Nanobody variants against a Micromonospora flavin reductase

The target is flavin reductase from Micromonospora.

Target sequence: MPRPHPGSTHVYSRPAWRCRTCGAPWPCQPAKLRLLGEYKKDRLALSMYLGTLLDVAVSEVPADSGENLLERFVSWARPPRRPRY

Starting nanobody, numbered sequentially along its chain: AVQLQASGGGFVQPGGSLRLSCAASGFTNNAGTRGWFRQAPGKEREFVSSIAHSVSLTNYADSVKGRFTISRDNSKNTVYLQMNSLRAEDTATYYCAKRVLYDDNDFKTYWGQGTQVTVSS

Computed backbone of the complex, before any changes:
């Protein structure tokens, strides 16, 4: 059953993995911005959340699309590694 | 009944190594993130490391990067934590966990019982 929440927009659907609000492939840009804000103090928790979703999505999104699901679901949220010289 | 069984803890001197194992059983769907958390007396449980089941995705807490390596053997439904260069601050009860998507937007986390790691200093 969906859980209504005033701030719960741009959530994914299954098995299509499209945004329930705008219809774009999830995560859409508004979903990414919301998640970055909600997890701003715990980016490892965001990575774990997105990784769990990715493990489900790899069996549901068509594999022959050529789409890089790791990039779609997770890579946009990882903090960059930056060497200091 | 689902179970996560952690093992491999023990006593070790600083600089030593231990390998933890976490075998999962009873799950009908293997998708989800496996990981390790630890809790020292008087402290909150903290994240150590995680690994996805199906894709090449790992995460580490900054305090363990370069010293700990998480891995999996999906044929045994088991994850491992190789802990090298151990320090007194690594002393804790280590818990393995599995996080699964239970329903749309609902997650459930399963916890093992824990295995004690003691690094004498």

All structures and binding effects described here come from prediction, and none has been measured.

Trial 1 evaluates His53 to Tyr in the binder's CDR2 loop. This variant is predicted to bind about as strongly as the starting design, which stays in place. Both residues hydrogen-bond to target Asp55 through their backbone, which probably explains why exchanging one ring for another matters little.

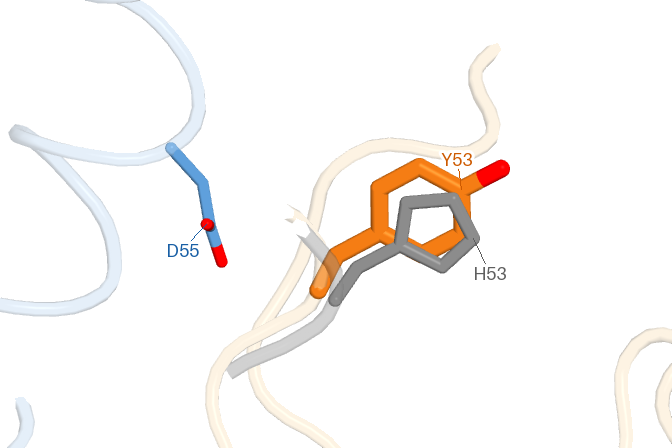
Binder His53 to Tyr beside target Asp55, with the old side chain in gray, the new one in orange and the target in blue. Each close-up shows one of several predicted models, with close polar atoms joined by dashes; some don't hold up in repeat predictions, and the text doesn't count them.

Trial 2 pairs His53 to Asn with Leu101 to Asp in CDR3. The prediction is that these may render the binder less potent than the starting design. Binder Leu101 normally rests against target Leu53 and Val56, and the variant cannot be placed reliably on the target. A carboxylate would plausibly suit that nonpolar patch poorly, but the effects of the two substitutions are not separated.

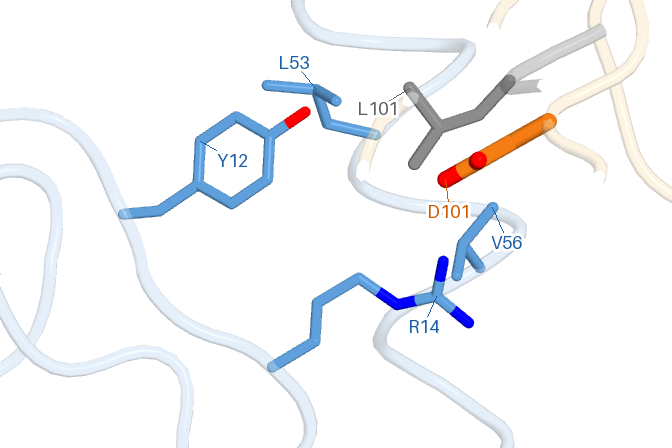
Leu101 to Asp, overlaid on the earlier design's pose, with target Tyr12, Arg14, Leu53 and Val56.

Trial 3 changes Ser56 to Ile in CDR2. Per the model, this probably leaves recognition of the target intact, and the starting design is retained. Serine and isoleucine alike only graze target Leu70, so the added nonpolar surface seems to find little to cover.

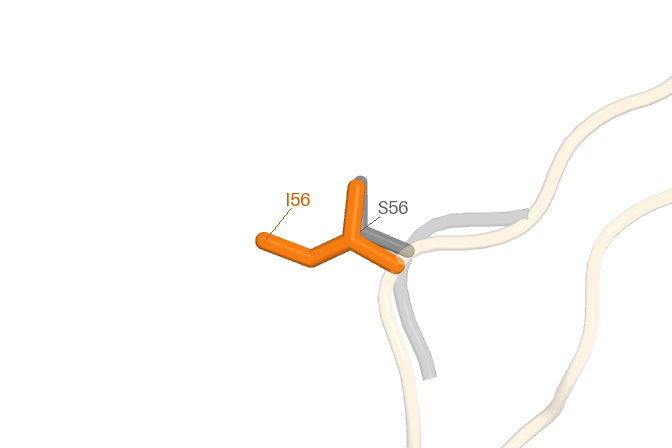
Ser56 to Ile, with no target residue near enough to be drawn.

Trial 4 combines Ser54 to Glu in CDR2 with Leu101 to Asp. Relative to the starting design, the pair makes the predicted interaction weaker and is dropped. No dependable bound arrangement emerges. The backbone of binder Ser54 bonds to target Asp55, so a glutamate here could meet charge repulsion, while aspartate again replaces a leucine that covers nonpolar target residues. Either could be responsible.

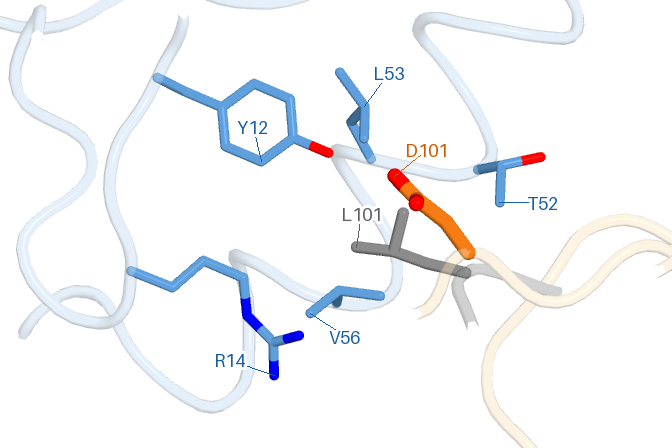
Leu101 to Asp, superimposed on the earlier design's pose, with target Tyr12, Arg14, Thr52, Leu53 and Val56.

Trial 5 evaluates Gly32 to His in CDR1. This binder is expected to bind more weakly than the starting design, so glycine stays. The glycine backbone hydrogen-bonds to target Asp55, whereas the variant's placement is uncertain. The loop may run too close to the target helix to admit a ring.

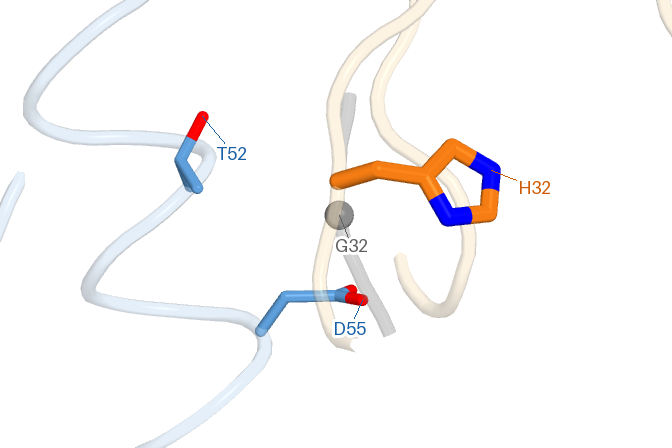
Gly32 to His, with target Thr52 and Asp55.

Trial 6 changes Phe107 to Leu in CDR3. As modelled, this may render the binder far more potent than the starting design, and it becomes the best design so far. Phenylalanine lies against target Tyr49, Thr52 and Leu53, while leucine keeps Tyr49 and Thr52. Elsewhere, binder Thr33 gains packing with target Met48 and Gly51, binder Ala31 shifts from target Asp55 to Val56, and binder Asn59 loses its hydrogen bond to target Ser47. A smaller nonpolar side chain may let CDR1 settle more snugly on the helix.

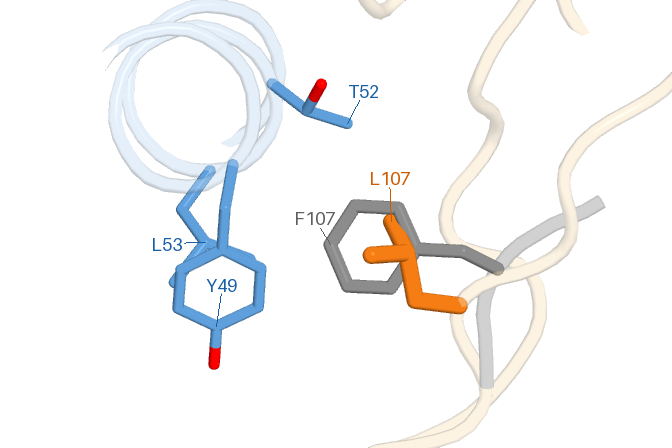
Phe107 to Leu, with target Tyr49, Thr52 and Leu53.

Trial 7 joins Gly32 to Lys with Leu107 to Ser. Per the model, the pair probably impairs recognition severely compared with the best design so far, and neither is kept. Binder Lys32 retains the backbone bond to target Asp55, but binder Val55 loses its own, and Ser107 only brushes target Tyr49. Lost nonpolar packing at 107 and crowding at 32 are both plausible causes.

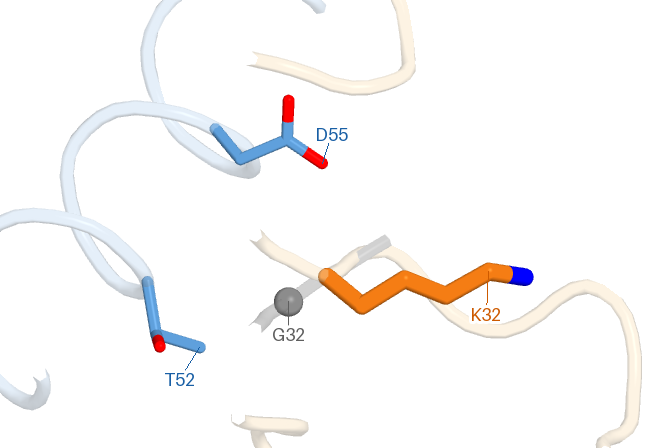
Gly32 to Lys, with target Thr52 and Asp55.

Trial 8 combines Thr33 to Pro in CDR1 with Val55 to Gly in CDR2. Relative to the best design so far, these make the computed interaction far weaker and are set aside. Binder Thr33 contacts target Met48, Gly51 and Thr52, hydrogen-bonding to the last, while binder Val55 covers target Leu54 and Val58. The variant has no reliable docked structure. Proline may distort CDR1 and glycine removes a nonpolar side chain, but their shares in the loss are unknown.

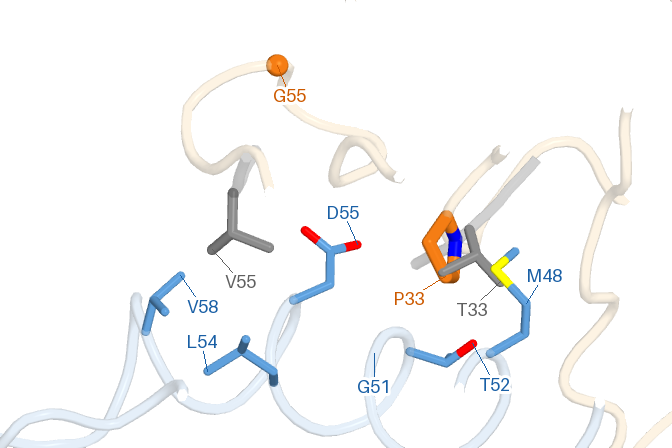
Thr33 to Pro and Val55 to Gly, with target Met48, Gly51, Thr52, Leu54, Asp55 and Val58.

Trial 9 evaluates Thr33 to Leu. This binder is predicted to bind more strongly than the best design so far, and Leu33 is carried forward with Leu107. Leucine gives up threonine's hydrogen bond to target Thr52 but still sits against Met48, Gly51 and Thr52. Its larger nonpolar side chain may better fill the space over target Gly51. Binder Ala52 now meets target Asp55 and binder Asn105 gains a hydrogen bond to target Tyr12, although binder Leu57 and Arg99 lose packing with target Val74 and Met48, respectively.

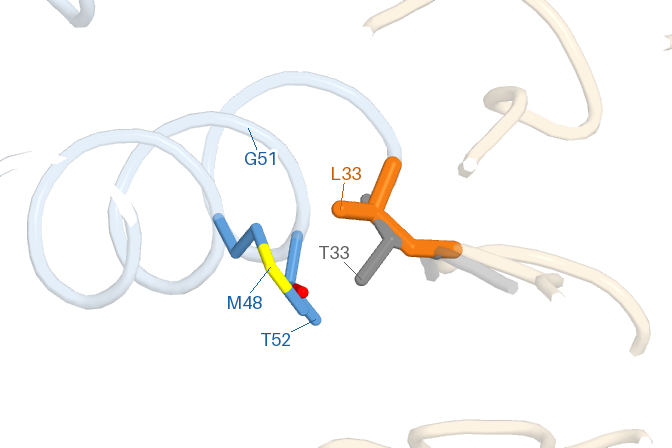
Thr33 to Leu, with target Met48, Gly51 and Thr52.

Trial 10 changes Leu107 to Val. By prediction, this may leave the binder about as potent as the best design so far, which keeps its leucine. Valine still reaches target Tyr49 and Thr52, suggesting that a shorter aliphatic side chain suffices. Binder Arg99 regains target Met48, while binder Asn105 loses packing and a hydrogen bond with target Tyr12.

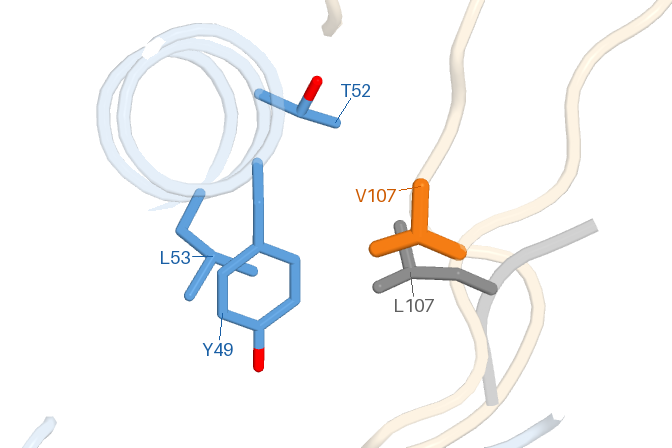
Leu107 to Val, with target Tyr49, Thr52 and Leu53.

Trial 11 pairs Ser54 to Asn with Arg99 to Gln in CDR3. Per the model, they probably enhance recognition over the best design so far, and both are carried forward. Binder Asn54 keeps the backbone bond to target Asp55, and also packs against that residue and bonds to its backbone. Where binder Arg99 only skims target Tyr49 and Thr52, Gln99 nestles against Met48 and Thr52 and hydrogen-bonds to Thr52. Binder Leu33 trades its packing with target Thr52 for a backbone bond. Neutral amides can both donate and accept hydrogen bonds, which may suit these sites, but neither substitution can be credited alone.

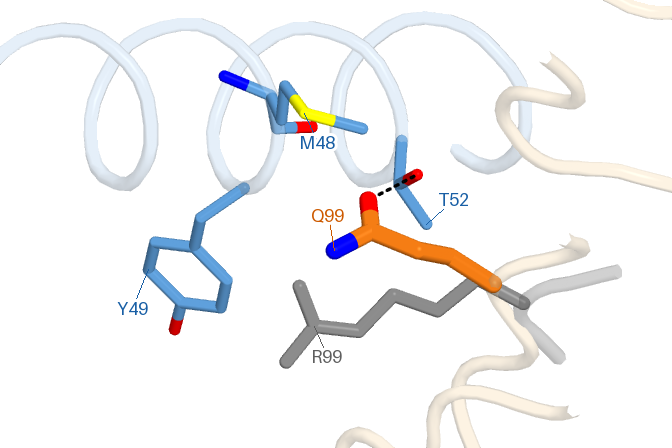
Arg99 to Gln, with target Met48, Tyr49 and Thr52.

Trial 12 combines His53 to Arg with Val55 to Gly. Relative to the best design so far, the pair makes the modelled interaction much weaker and is discarded. Binder Arg53 adds a salt bridge to target Asp55, but Gly55 holds none of valine's contacts with target Leu54, Asp55 and Val58. Binder Asn54 also loses its backbone bond to Asp55, and CDR1 loses some packing. Both variants containing Gly55 fare badly, which suggests that valine matters, though neither isolates it.

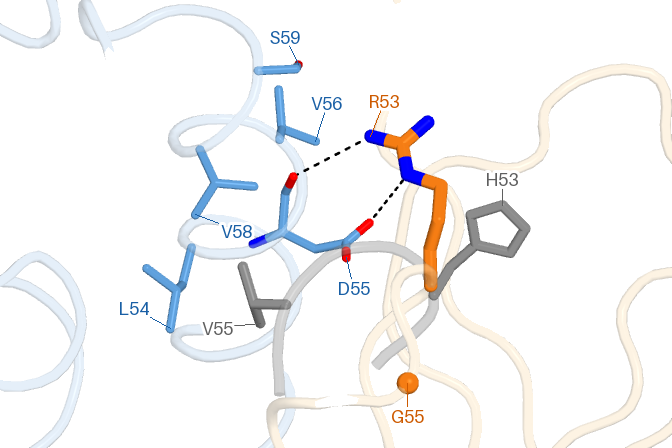
His53 to Arg and Val55 to Gly, with target Leu54, Asp55, Val56, Val58 and Ser59.

Trial 13 evaluates Gly32 to Leu. This binder is predicted to bind far more weakly than the best design so far and is not kept. Glycine's backbone bond to target Asp55 gives way to a glancing contact. Binder Leu33 loses its bond to target Thr52, and binder Ala52 its packing with Asp55, as if the added bulk pushes the loops off the helix.

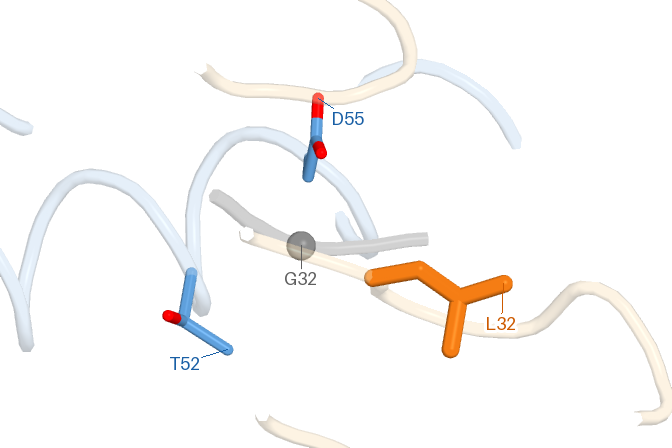
Gly32 to Leu, with target Thr52 and Asp55.

Trial 14 applies Leu107 to Val again, now alongside Asn54 and Gln99. As computed, it may leave the binder about equal in potency to the best design so far, so leucine remains. Valine holds target Tyr49 but not Thr52, while binder Leu101 picks up target Arg14 and Trp17. These changes may offset each other.

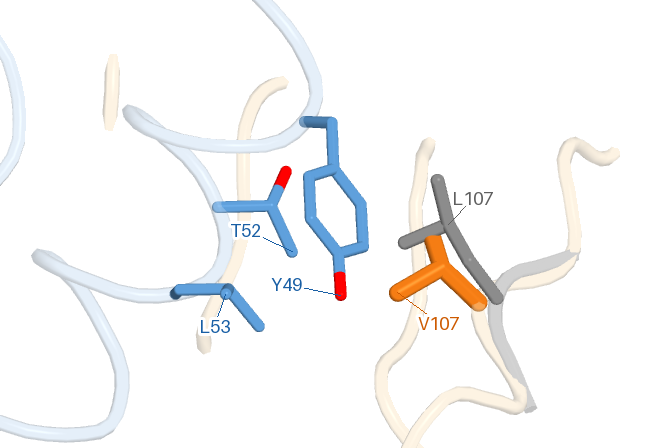
Leu107 to Val, with target Tyr49, Thr52 and Leu53.

Trial 15 pairs Ala52 to Arg in CDR2 with Leu107 to Ile. Per the model, they probably impair recognition, and the best design so far stands. Binder Arg52 keeps alanine's contact with target Asp55, reaches Gly51 and bonds to the backbone of Met48. Meanwhile, binder Leu33 loses target Gly51 and its bond to Thr52, and binder Phe37 loses target Met48. Binder Ile107 keeps only target Tyr49, as the tolerated valine does in trial 14, so crowding by arginine is the likelier, though unproven, cause.

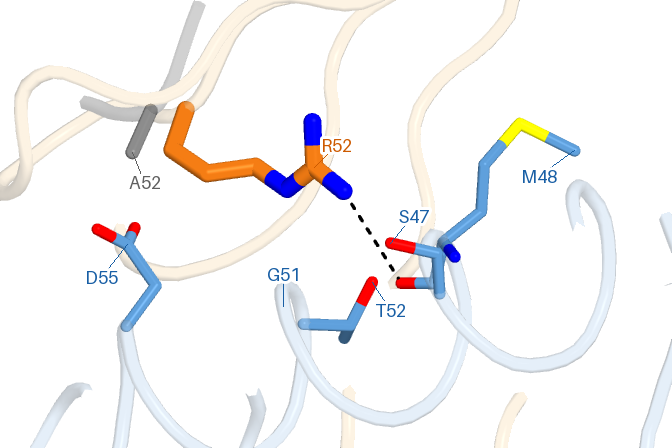
Ala52 to Arg, with target Ser47, Met48, Gly51, Thr52 and Asp55.

Trial 16 changes Gly32 to Ala. Relative to the best design so far, this makes the predicted interaction far weaker, and glycine is retained. The backbone bond to target Asp55 survives, but binder Leu33 loses its bond to target Thr52 and binder Gln99 its packing with target Met48. These modest changes do not fully explain so large a drop. The site may need glycine's small size or its unusual backbone angles.

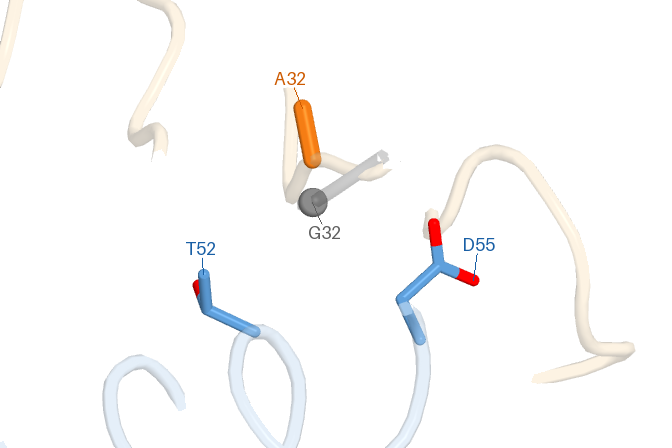
Gly32 to Ala, with target Thr52 and Asp55.

Trial 17 evaluates Gly32 to Tyr. This binder is expected to bind much more weakly than the best design so far and is dropped. Tyrosine lies against target Asp55 and Val56 but lacks glycine's backbone bond. Binder Ala31 loses target Val56, and binder Leu33 loses target Gly51 and its bond to Thr52, suggesting that the ring displaces its neighbors. New contacts from binder Phe37 and Gln99 to target Met1 do not appear to compensate.

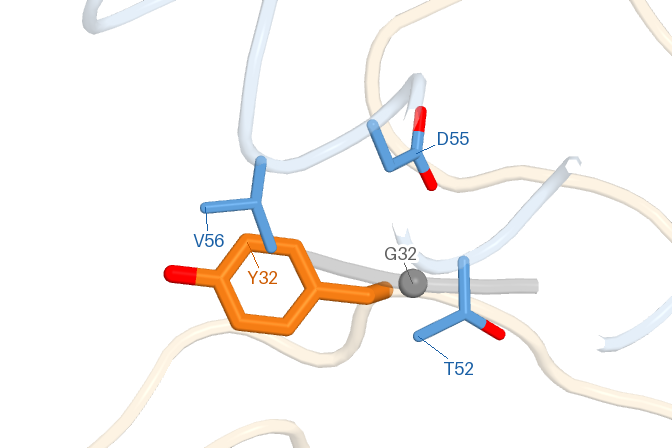
Gly32 to Tyr, with target Thr52, Asp55 and Val56.

Trial 18 changes Gly32 to Ile. In the model, this may render the binder far less potent than the best design so far, and it is not adopted. The complex is too uncertain to show whether the backbone bond to target Asp55 survives, but the outcome fits a site with no room for a side chain.

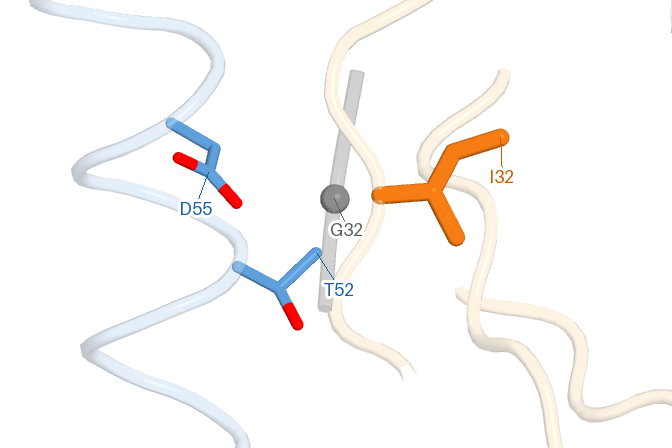
Gly32 to Ile, with target Thr52 and Asp55.

The best design overall comes from trial 11. It carries Thr33 to Leu, Ser54 to Asn, Arg99 to Gln and Phe107 to Leu, has a confidently modelled interface, and is predicted to bind far more strongly than the start.

Final sequence: AVQLQASGGGFVQPGGSLRLSCAASGFTNNAGLRGWFRQAPGKEREFVSSIAHNVSLTNYADSVKGRFTISRDNSKNTVYLQMNSLRAEDTATYYCAKQVLYDDNDLKTYWGQGTQVTVSS

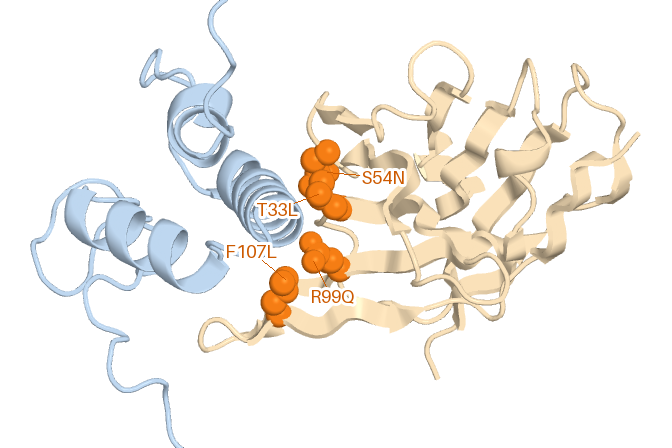
The whole final complex, with the target in pale blue, the binder in pale orange and the side chains that differ from the start as orange spheres.

The predictions favor a binder that fits closely along the target helix from Met48 to Val58. Target Asp55 is the polar anchor, held by backbone hydrogen bonds from binder Gly32, His53, Asn54 and Val55. Glycine is favored at binder position 32 over every replacement tried, while 53 accepts histidine or tyrosine and the peripheral 56 accepts serine or isoleucine. The neutral amides Asn54 and Gln99 are favored as a pair, bonding to target Asp55 and Thr52.

Around these bonds, the predictions favor nonpolar side chains of moderate size. These are leucine at binder position 33, over target Met48 and Gly51, and leucine or valine at 107, against target Tyr49. The best design also keeps binder Val55 on target Leu54 and Val58, Leu101 on target Leu53 and Val56, framework Phe37 and Phe47 on target Met48, and Asn105 bonded to target Tyr12 and Tyr49.

The clearest things to avoid in the binder are any side chain at 32 and the bulk of phenylalanine at 107. Proline at 33, arginine at 52, glutamate at 54, glycine at 55, aspartate at 101 and serine at 107 also look unfavorable, though each is seen only alongside another substitution. An added contact, even a salt bridge, is not predicted to help in variants that also lose their close fit against the helix.